# Fitting a minibinder to a cyanobacterial protein

The surface we are looking at is mostly loops, with a short stretch of helix at one edge. It offers exposed backbone, several acidic side chains and a few hydrophobic ones. It belongs to our target, a putative low-complexity protein from Cyanophyceae.

Here is the target: MKATLLKIAALSITLLSATPAFAQNPTHINQLIETNLCAACNLAGADLSGTHLIGADLRNADLSGANLQDVNLEGADLTGANLQGANLQGAYINSATLTRTNLEGVNLTDANLSFADLTDANLSAANLSNINLVGANLQDAVIPKEMLGLAQ

And here is our 72-residue starting binder: MNFSKEYPEYGELALRNPEANAFHREAIRDIGREVMLRLKRGEITEEEADEEAMRRLREAMDAFIEENGLAQ

The two are predicted to dock like this:
């Protein structure tokens, strides 16, 4: 029994190391994928594209430079997270909490942030092409210069 | 799960009613977290998780609407 469990654990580690993202902390990636709970985790540069993270706890996590293309973060708590330079193209972020989140330079092309709470978020230099912000709370958010003309 | 896309009428309610907006966001968080934990434990399939979450969210919103006299 013990030897069999060790072999299974070794296979799991091998699969994680095969991911193209080469994440800085594969233990935290595994924690997020397995538990949906990764507050304050180091997920910088992680490849989380297409993953289902509905309701995830990502408060104060470092997701800088992560690949989050087509991720489902609906209802997730990203309060205080760092998403600087992340790729969120096509992501579902509707009804998520993004209060005080660093979104500087993120790619949010085609993303859905309807009803998201972006209070105090930093969206400077973000790409917001075709973004859905219906019902989103942008109170005190830092908005890209090019969007100021469109926010009317 | 893509609740706001499949049920846009609840989104329209959330635009008109701040209490519905908060309830909707909290329900997605709580139901989604519970369902995702069961999925990650292997207790349900991905399809079963989606179906359960969507059903529970619809039921919660319908109950909220009825209890607060918001039916129209």
């Amino acid at each position: 029994m013990k030897a069999t469990l060790l072999k299974i654990a070794a296979l799991s580690i091998t699969l994680l190391s095969a991911t193209p993202a080469f994440a800085q902390n594969p233990t935290h990636i595994n924690q997020l994928i397995e538990t949906n709970l990764c507050a304050a985790c180091n997920l910088a540069g992680a490849d989380l594209s297409g993953t289902h993270l509905i309701g995830a706890d990502l408060r104060n996590a470092d997701l800088s430079g992560a690949n989050l293309q087509d991720v489902n973060l609906e209802g997730a708590d990203l309060t205080g997270a760092n998403l600087q330079g992340a790729n969120l193209q096509g992501a579902y972020i509707n009804s998520a909490t993004l209060t005080r989140t660093n979104l500087e330079g993120v790619n949010l092309t085609d993303a859905n942030l309807s009803f998201a709470d972006l209070t105090d978020a930093n969206l400077s230099a973000a790409n917001l092409s075709n973004i859905n912000l219906v019902g989103a709370n942008l109170q005190d958010a830092v908005i890209p210069k090019e969007m100021l003309g469109l926010a009317q | 799960m893509n609740f706001s896309k499949e049920y846009p009428e609840y989104g329209e309610l959330a635009l008109r009613n701040p209490e519905a907006n908060a309830f909707h966001r909290e329900a997605i968080r709580d139901i989604g977290r519970e369902v995702m934990l069961r999925l990650k434990r292997g207790e349900i399939t991905e399809e079963e998780a989606d179906e359960e979450a969507m059903r529970r969210l619809r039921e919660a919103m319908d109950a909220f609407i009825e209890e607060n006299g918001l039916a129209q």

All the structures and binding outcomes we discuss are computed, and none has been measured.

The binder's first helix lays Ala14 and Leu15 against target Phe115. Its second helix crosses the site, from Arg25 beside target Ser95 to Lys40 beside target Ile33. We compare each design with the running best, initially this starting binder.

## Design 1: p.Arg25Glu

Following p.Arg25Glu, the complex is predicted to be far less stable. Binder Arg25 rests on target Ser95 and hydrogen-bonds to the backbone of target Phe115. With glutamate, no reliable placement emerges, perhaps because this shorter, negative side chain cannot donate that bond. We keep arginine.

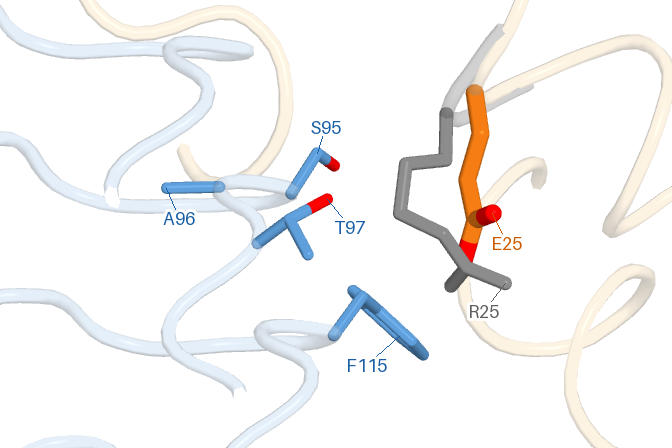
Here is p.Arg25Glu, old side chain gray and new orange, with target Ser95, Ala96, Thr97 and Phe115 in blue. Dashes in these pictures mark polar contacts in a single prediction; the text follows the consensus of the predictions, so the two can differ.

## Design 2: p.Lys40Ile

The replacement p.Lys40Ile yields a binder expected to grip about as firmly as the running best. Lysine hydrogen-bonds to the backbone of target Ile33 and lies along target residues 33 to 36. Isoleucine retains only contact with target Glu34, so that bond seems dispensable here. With nothing gained, lysine stays.

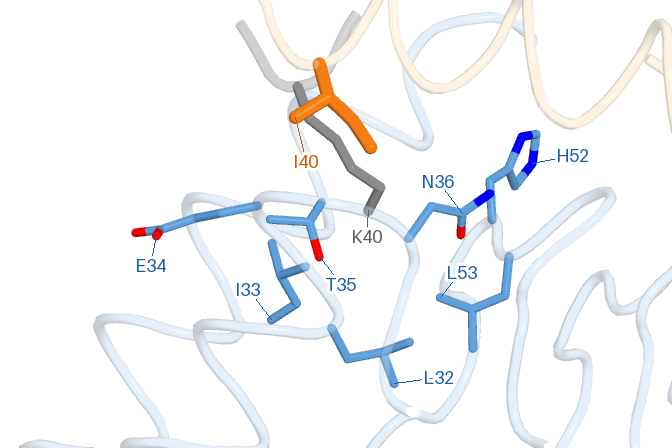
We see p.Lys40Ile beside target Ile33, Glu34, Thr35 and Asn36.

## Design 3: p.Leu37Gln

With p.Leu37Gln, the binder's predicted hold tightens. This second-helix leucine sits against target Thr35, whereas glutamine only grazes target Thr35, Asn36 and Leu37. An amide may suit this largely polar edge, though the contacts do not explain the gain. We carry it forward.

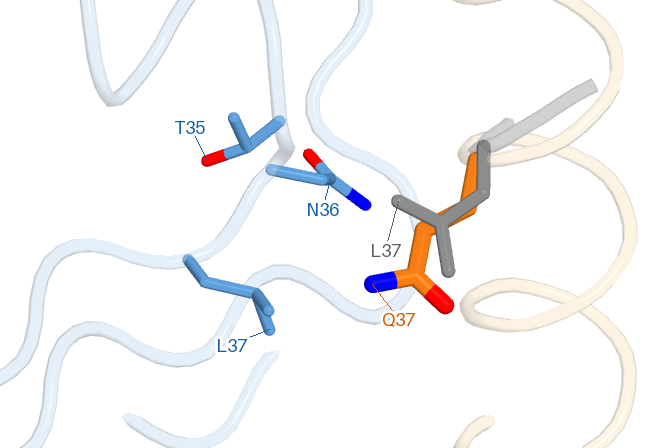
Binder replacement p.Leu37Gln appears with target Thr35, Asn36 and Leu37.

## Design 4: p.Asn21Ala/p.Arg25Glu/p.Ile28Arg/p.Lys40Leu

Following these second-helix replacements, the modelled complex is far less stable, with no dependable arrangement. They remove the side chains of binder Arg25 and Lys40, both bonded to target backbone, and put a charge where binder Ile28 meets target Glu74 and Ser95. Since p.Arg25Glu is damaging alone, it may be explanation enough.

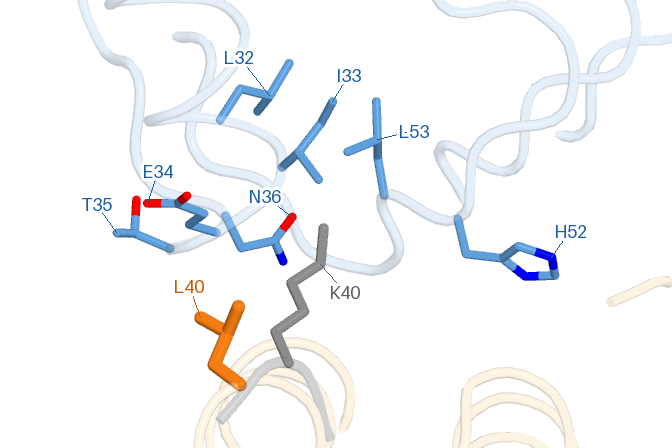
This view shows p.Lys40Leu near target Ile33, Glu34 and His52.

## Design 5: p.Gly32Leu/p.Lys40Arg

This pair yields a binder predicted to grip far less firmly than the running best. Leucine reaches target Ile54 and Glu74, while arginine keeps lysine's backbone bonds and adds a bond to target Asn36. Yet binder Arg29, Arg33 and Met36 lose packing against target Gly75, Gly55 and His52, respectively. Bulk in place of glycine may prop the helix away.

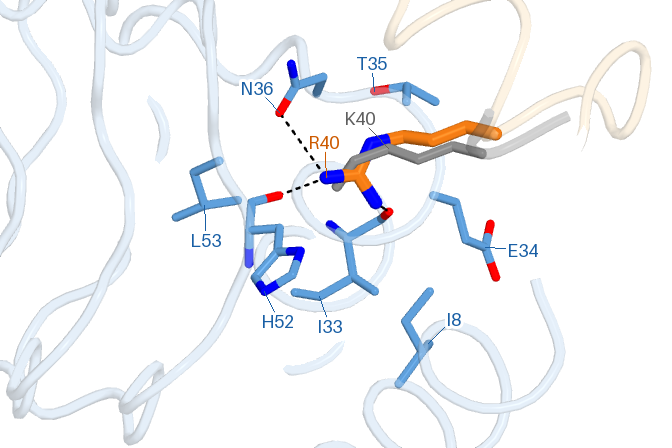
Here p.Lys40Arg is drawn with target Ile33, Asn36 and His52.

## Design 6: p.His24Met/p.Ala53Gly

With these replacements, the computed hold tightens greatly. Binder His24, in the second helix, only brushes target Ser95. Methionine instead settles against target Phe115, as binder Ser4 now does too. A flexible, nonpolar side chain suits an aromatic ring, so this is a plausible cause. Binder position 53, in the third helix, makes no lasting contact either way, but we cannot separate the two replacements. Both go forward.

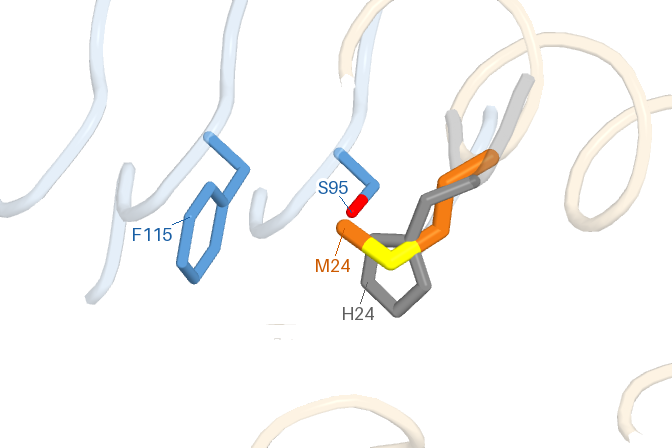
We see p.His24Met with target Ser95 and Phe115.

## Design 7: p.Arg25Tyr/p.Gly32Pro

Following this pair, the predicted complex is far less stable, and the binder has no convincing placement. We give up the arginine that spans target Ser95, Ala96 and Asp117 and bonds to target Phe115. Proline may also distort the second helix beside target Ile54.

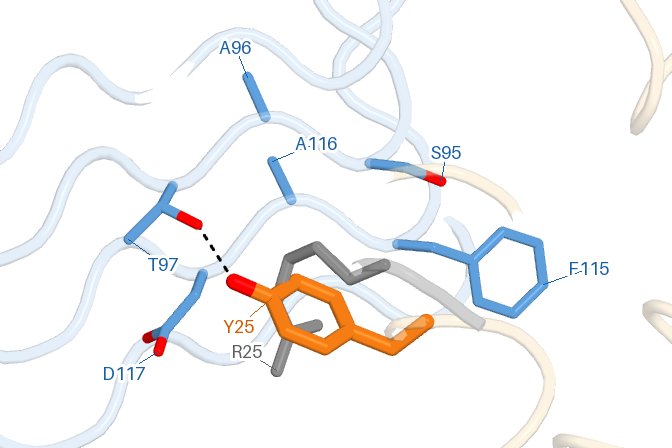
This is p.Arg25Tyr among target Ser95, Ala96, Phe115 and Asp117.

## Design 8: p.Met36Leu/p.Lys40Met

These replacements yield a binder expected to grip far less firmly than the running best. At binder position 36, leucine keeps target Ile54 but trades target His52 for Leu53. Binder Met40 touches target Asn36, but cannot make lysine's bonds to the backbone of target Ile33 and His52. Either change could contribute.

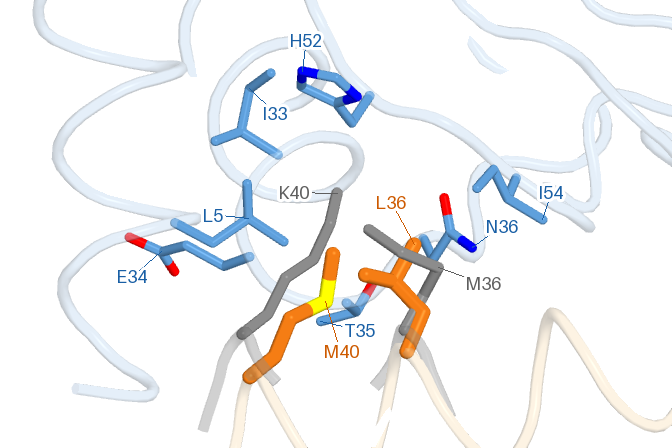
Here p.Met36Leu/p.Lys40Met appears beside target Ile33, Asn36, His52 and Ile54.

## Design 9: p.Met1Asn/p.Ser4Phe/p.Arg29His/p.Arg33Asp

With these replacements in the opening loop and second helix, the modelled hold loosens sharply, leaving no trustworthy arrangement. In the running best, binder Arg33 bonds to the backbone of target Gly55 and lies against target Asp57, which could repel an aspartate. Phenylalanine at binder position 4 might also crowd target Phe115.

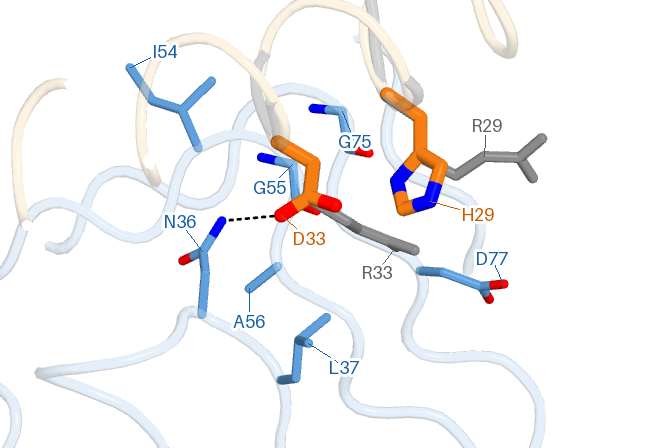
We see p.Arg29His/p.Arg33Asp near target Leu37, Gly55, Gly75 and Asp77.

## Design 10: p.Gly11Ala/p.Asn21Gln

Following this pair, the complex is predicted to be about equally stable. Alanine in the first helix and glutamine in the second both lean on target Phe115, and glutamine preserves asparagine's bond to the backbone of target Gly135. Extra contact brings no clear benefit, so the running best stands.

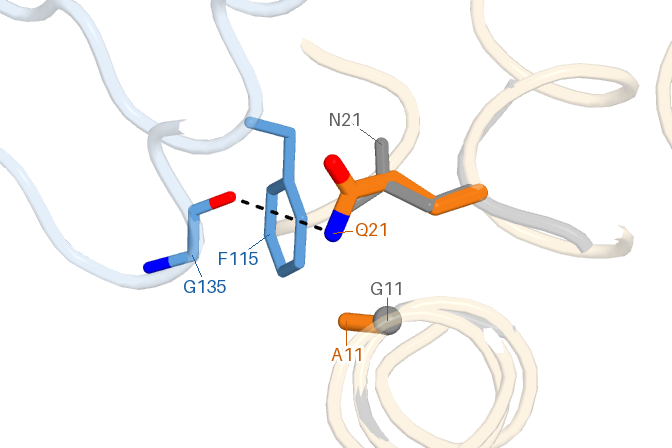
This view shows p.Gly11Ala/p.Asn21Gln with target Phe115 and Gly135.

## Design 11: p.Gly11Val/p.Lys40Leu

This combination yields a binder computed to grip less firmly than the running best. Leucine lies along target Glu34, Thr35 and Asn36 without lysine's hydrogen bonds. Valine reaches target Phe115, but binder Ser4 leaves it, and the backbone of binder Phe3 loses its bond to target Glu74. Perhaps the branched valine displaces the opening loop.

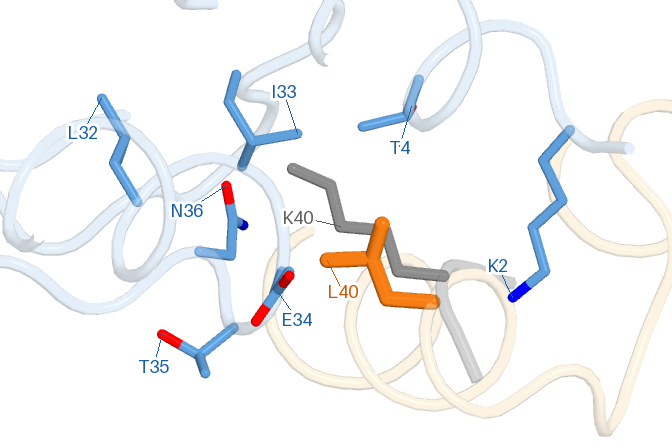
Here is p.Lys40Leu beside target Glu34, Thr35 and Asn36.

## Design 12: p.Leu15Trp/p.Arg33His/p.Met36Tyr/p.Lys40Gln

With these replacements, the predicted hold loosens greatly, and we cannot place the binder reliably. Bulky rings replace the leucine on target Phe115 and Val134 and the methionine on target His52 and Ile54. Binder Arg33 and Lys40, both bonded to target backbone, also go. We cannot single out a cause.

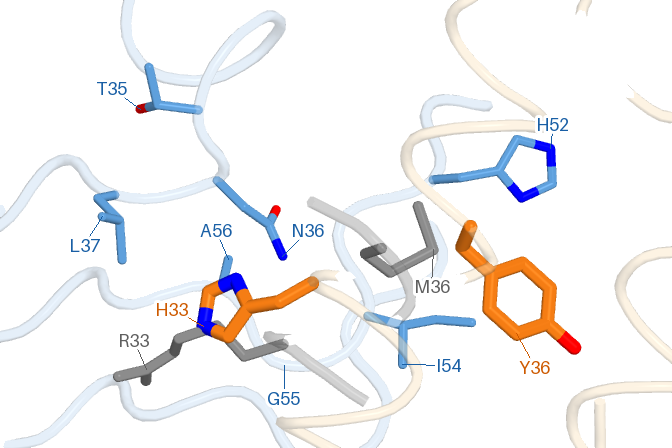
We see p.Arg33His/p.Met36Tyr near target His52, Ile54 and Gly55.

## Design 13: p.Gly11Met/p.Ala14Gly/p.Leu15Tyr/p.Met36Asn

Following these replacements, the modelled complex is far less stable. Binder Met11 and Tyr15 touch target Phe115, but binder Gly14 hardly does, and that ring's residue loses both binder Ser4's contact and binder Arg25's hydrogen bond. The new asparagine swaps methionine's packing for bonds to target Asn36 and the backbone of target His52. Crowding and lost hydrophobic cover may both matter.

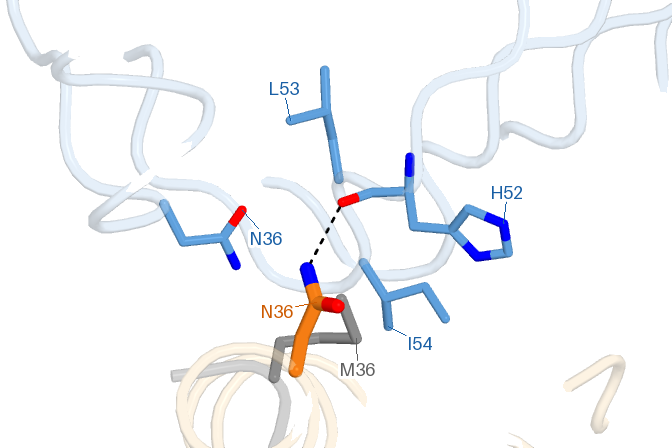
Binder replacement p.Met36Asn appears with target Asn36, His52, Leu53 and Ile54.

## Design 14: p.Asn2Gln/p.Met24Leu/p.Ile28Gln/p.Arg33Tyr

This set yields a binder expected to grip far less firmly than the running best, with no credible placement. It alters binder Met24 on target Phe115, binder Ile28 on target Glu74 and binder Arg33 on target Gly55, plus the lightly engaged binder Asn2. Disturbing several supports together may be too much.

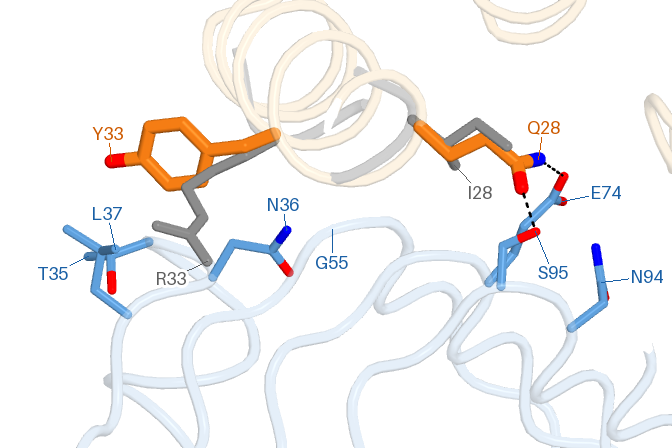
Here p.Ile28Gln/p.Arg33Tyr is drawn with target Leu37, Gly55, Glu74 and Ser95.

## Design 15: p.Asn2Asp/p.Ser4Ala/p.Tyr7His/p.Gly11Ala

With these replacements, the predicted hold tightens. Where asparagine only skims the surface, binder Asp2 hydrogen-bonds to target Asn94, despite the like charge of nearby target Glu74. Binder Ala4 keeps serine's contact with target Phe115, and binder Ala11 joins it, while binder position 7 still makes no steady contact. Small methyl groups may suit the ring, but no replacement earns the credit alone. All go forward.

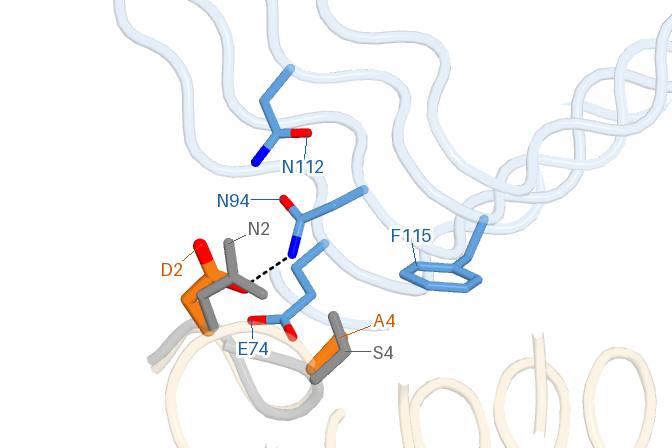
We see p.Asn2Asp/p.Ser4Ala with target Glu74, Asn94, Asn112 and Phe115.

## Design 16: p.Met36Leu

Following p.Met36Leu, the computed complex is far less stable. Leucine keeps target His52 and Ile54 and adds target Leu53. Elsewhere, binder Arg29 gains target Gly55, but binder Met1, Arg33 and Lys40 lose packing against target Ile54, Asp57 and Ile33, respectively. The branched side chain may shift how the binder sits. Methionine stays.

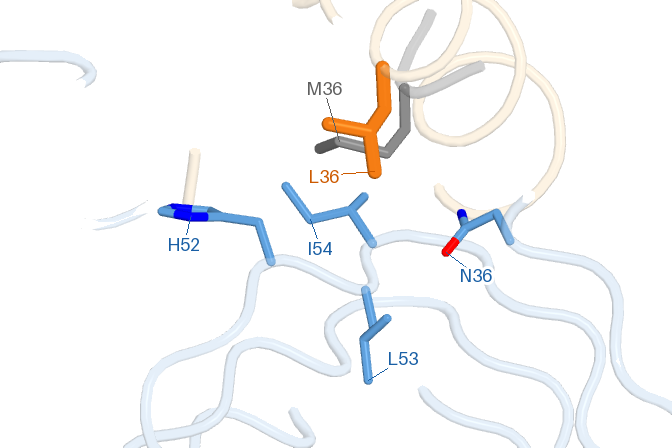
This is p.Met36Leu beside target His52, Leu53 and Ile54.

## What this target wants from a binder

Our overall best is design 15, predicted to bind far better than the start. It carries p.Asn2Asp/p.Ser4Ala/p.Tyr7His/p.Gly11Ala/p.His24Met/p.Leu37Gln/p.Ala53Gly.

Here is its sequence: MDFAKEHPEYAELALRNPEANAFMREAIRDIGREVMQRLKRGEITEEEADEEGMRRLREAMDAFIEENGLAQ

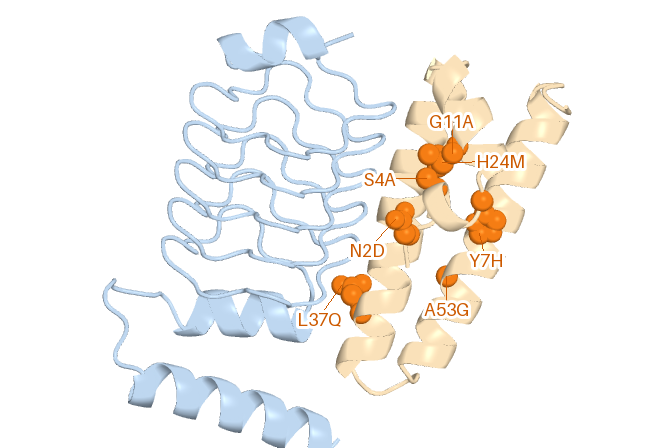
The whole final complex shows the target in pale blue, the binder in pale orange and the changed side chains as orange spheres.

The predictions favor a nonpolar collar around target Phe115: small alanines at binder positions 4, 11 and 14, alongside Leu15 and Met24. Along the second helix, they favor long hydrogen-bond donors, Arg25 and probably Arg33, reaching target backbone, with Ile28 retained between them. They also favor unbranched binder Met36 over target His52 and Ile54, and polar binder Gln37, which in the final model bonds to the backbone of target Thr35. Binder Asp2 adds a bond from the opening loop, while binder Lys40 tolerates at least isoleucine.

They argue most directly against glutamate at binder position 25 and leucine at 36. Less certainly, because those replacements come in combinations, they discourage bulk at 11 and leucine or proline at 32. Above all, they favor new contacts that leave the existing ones in place.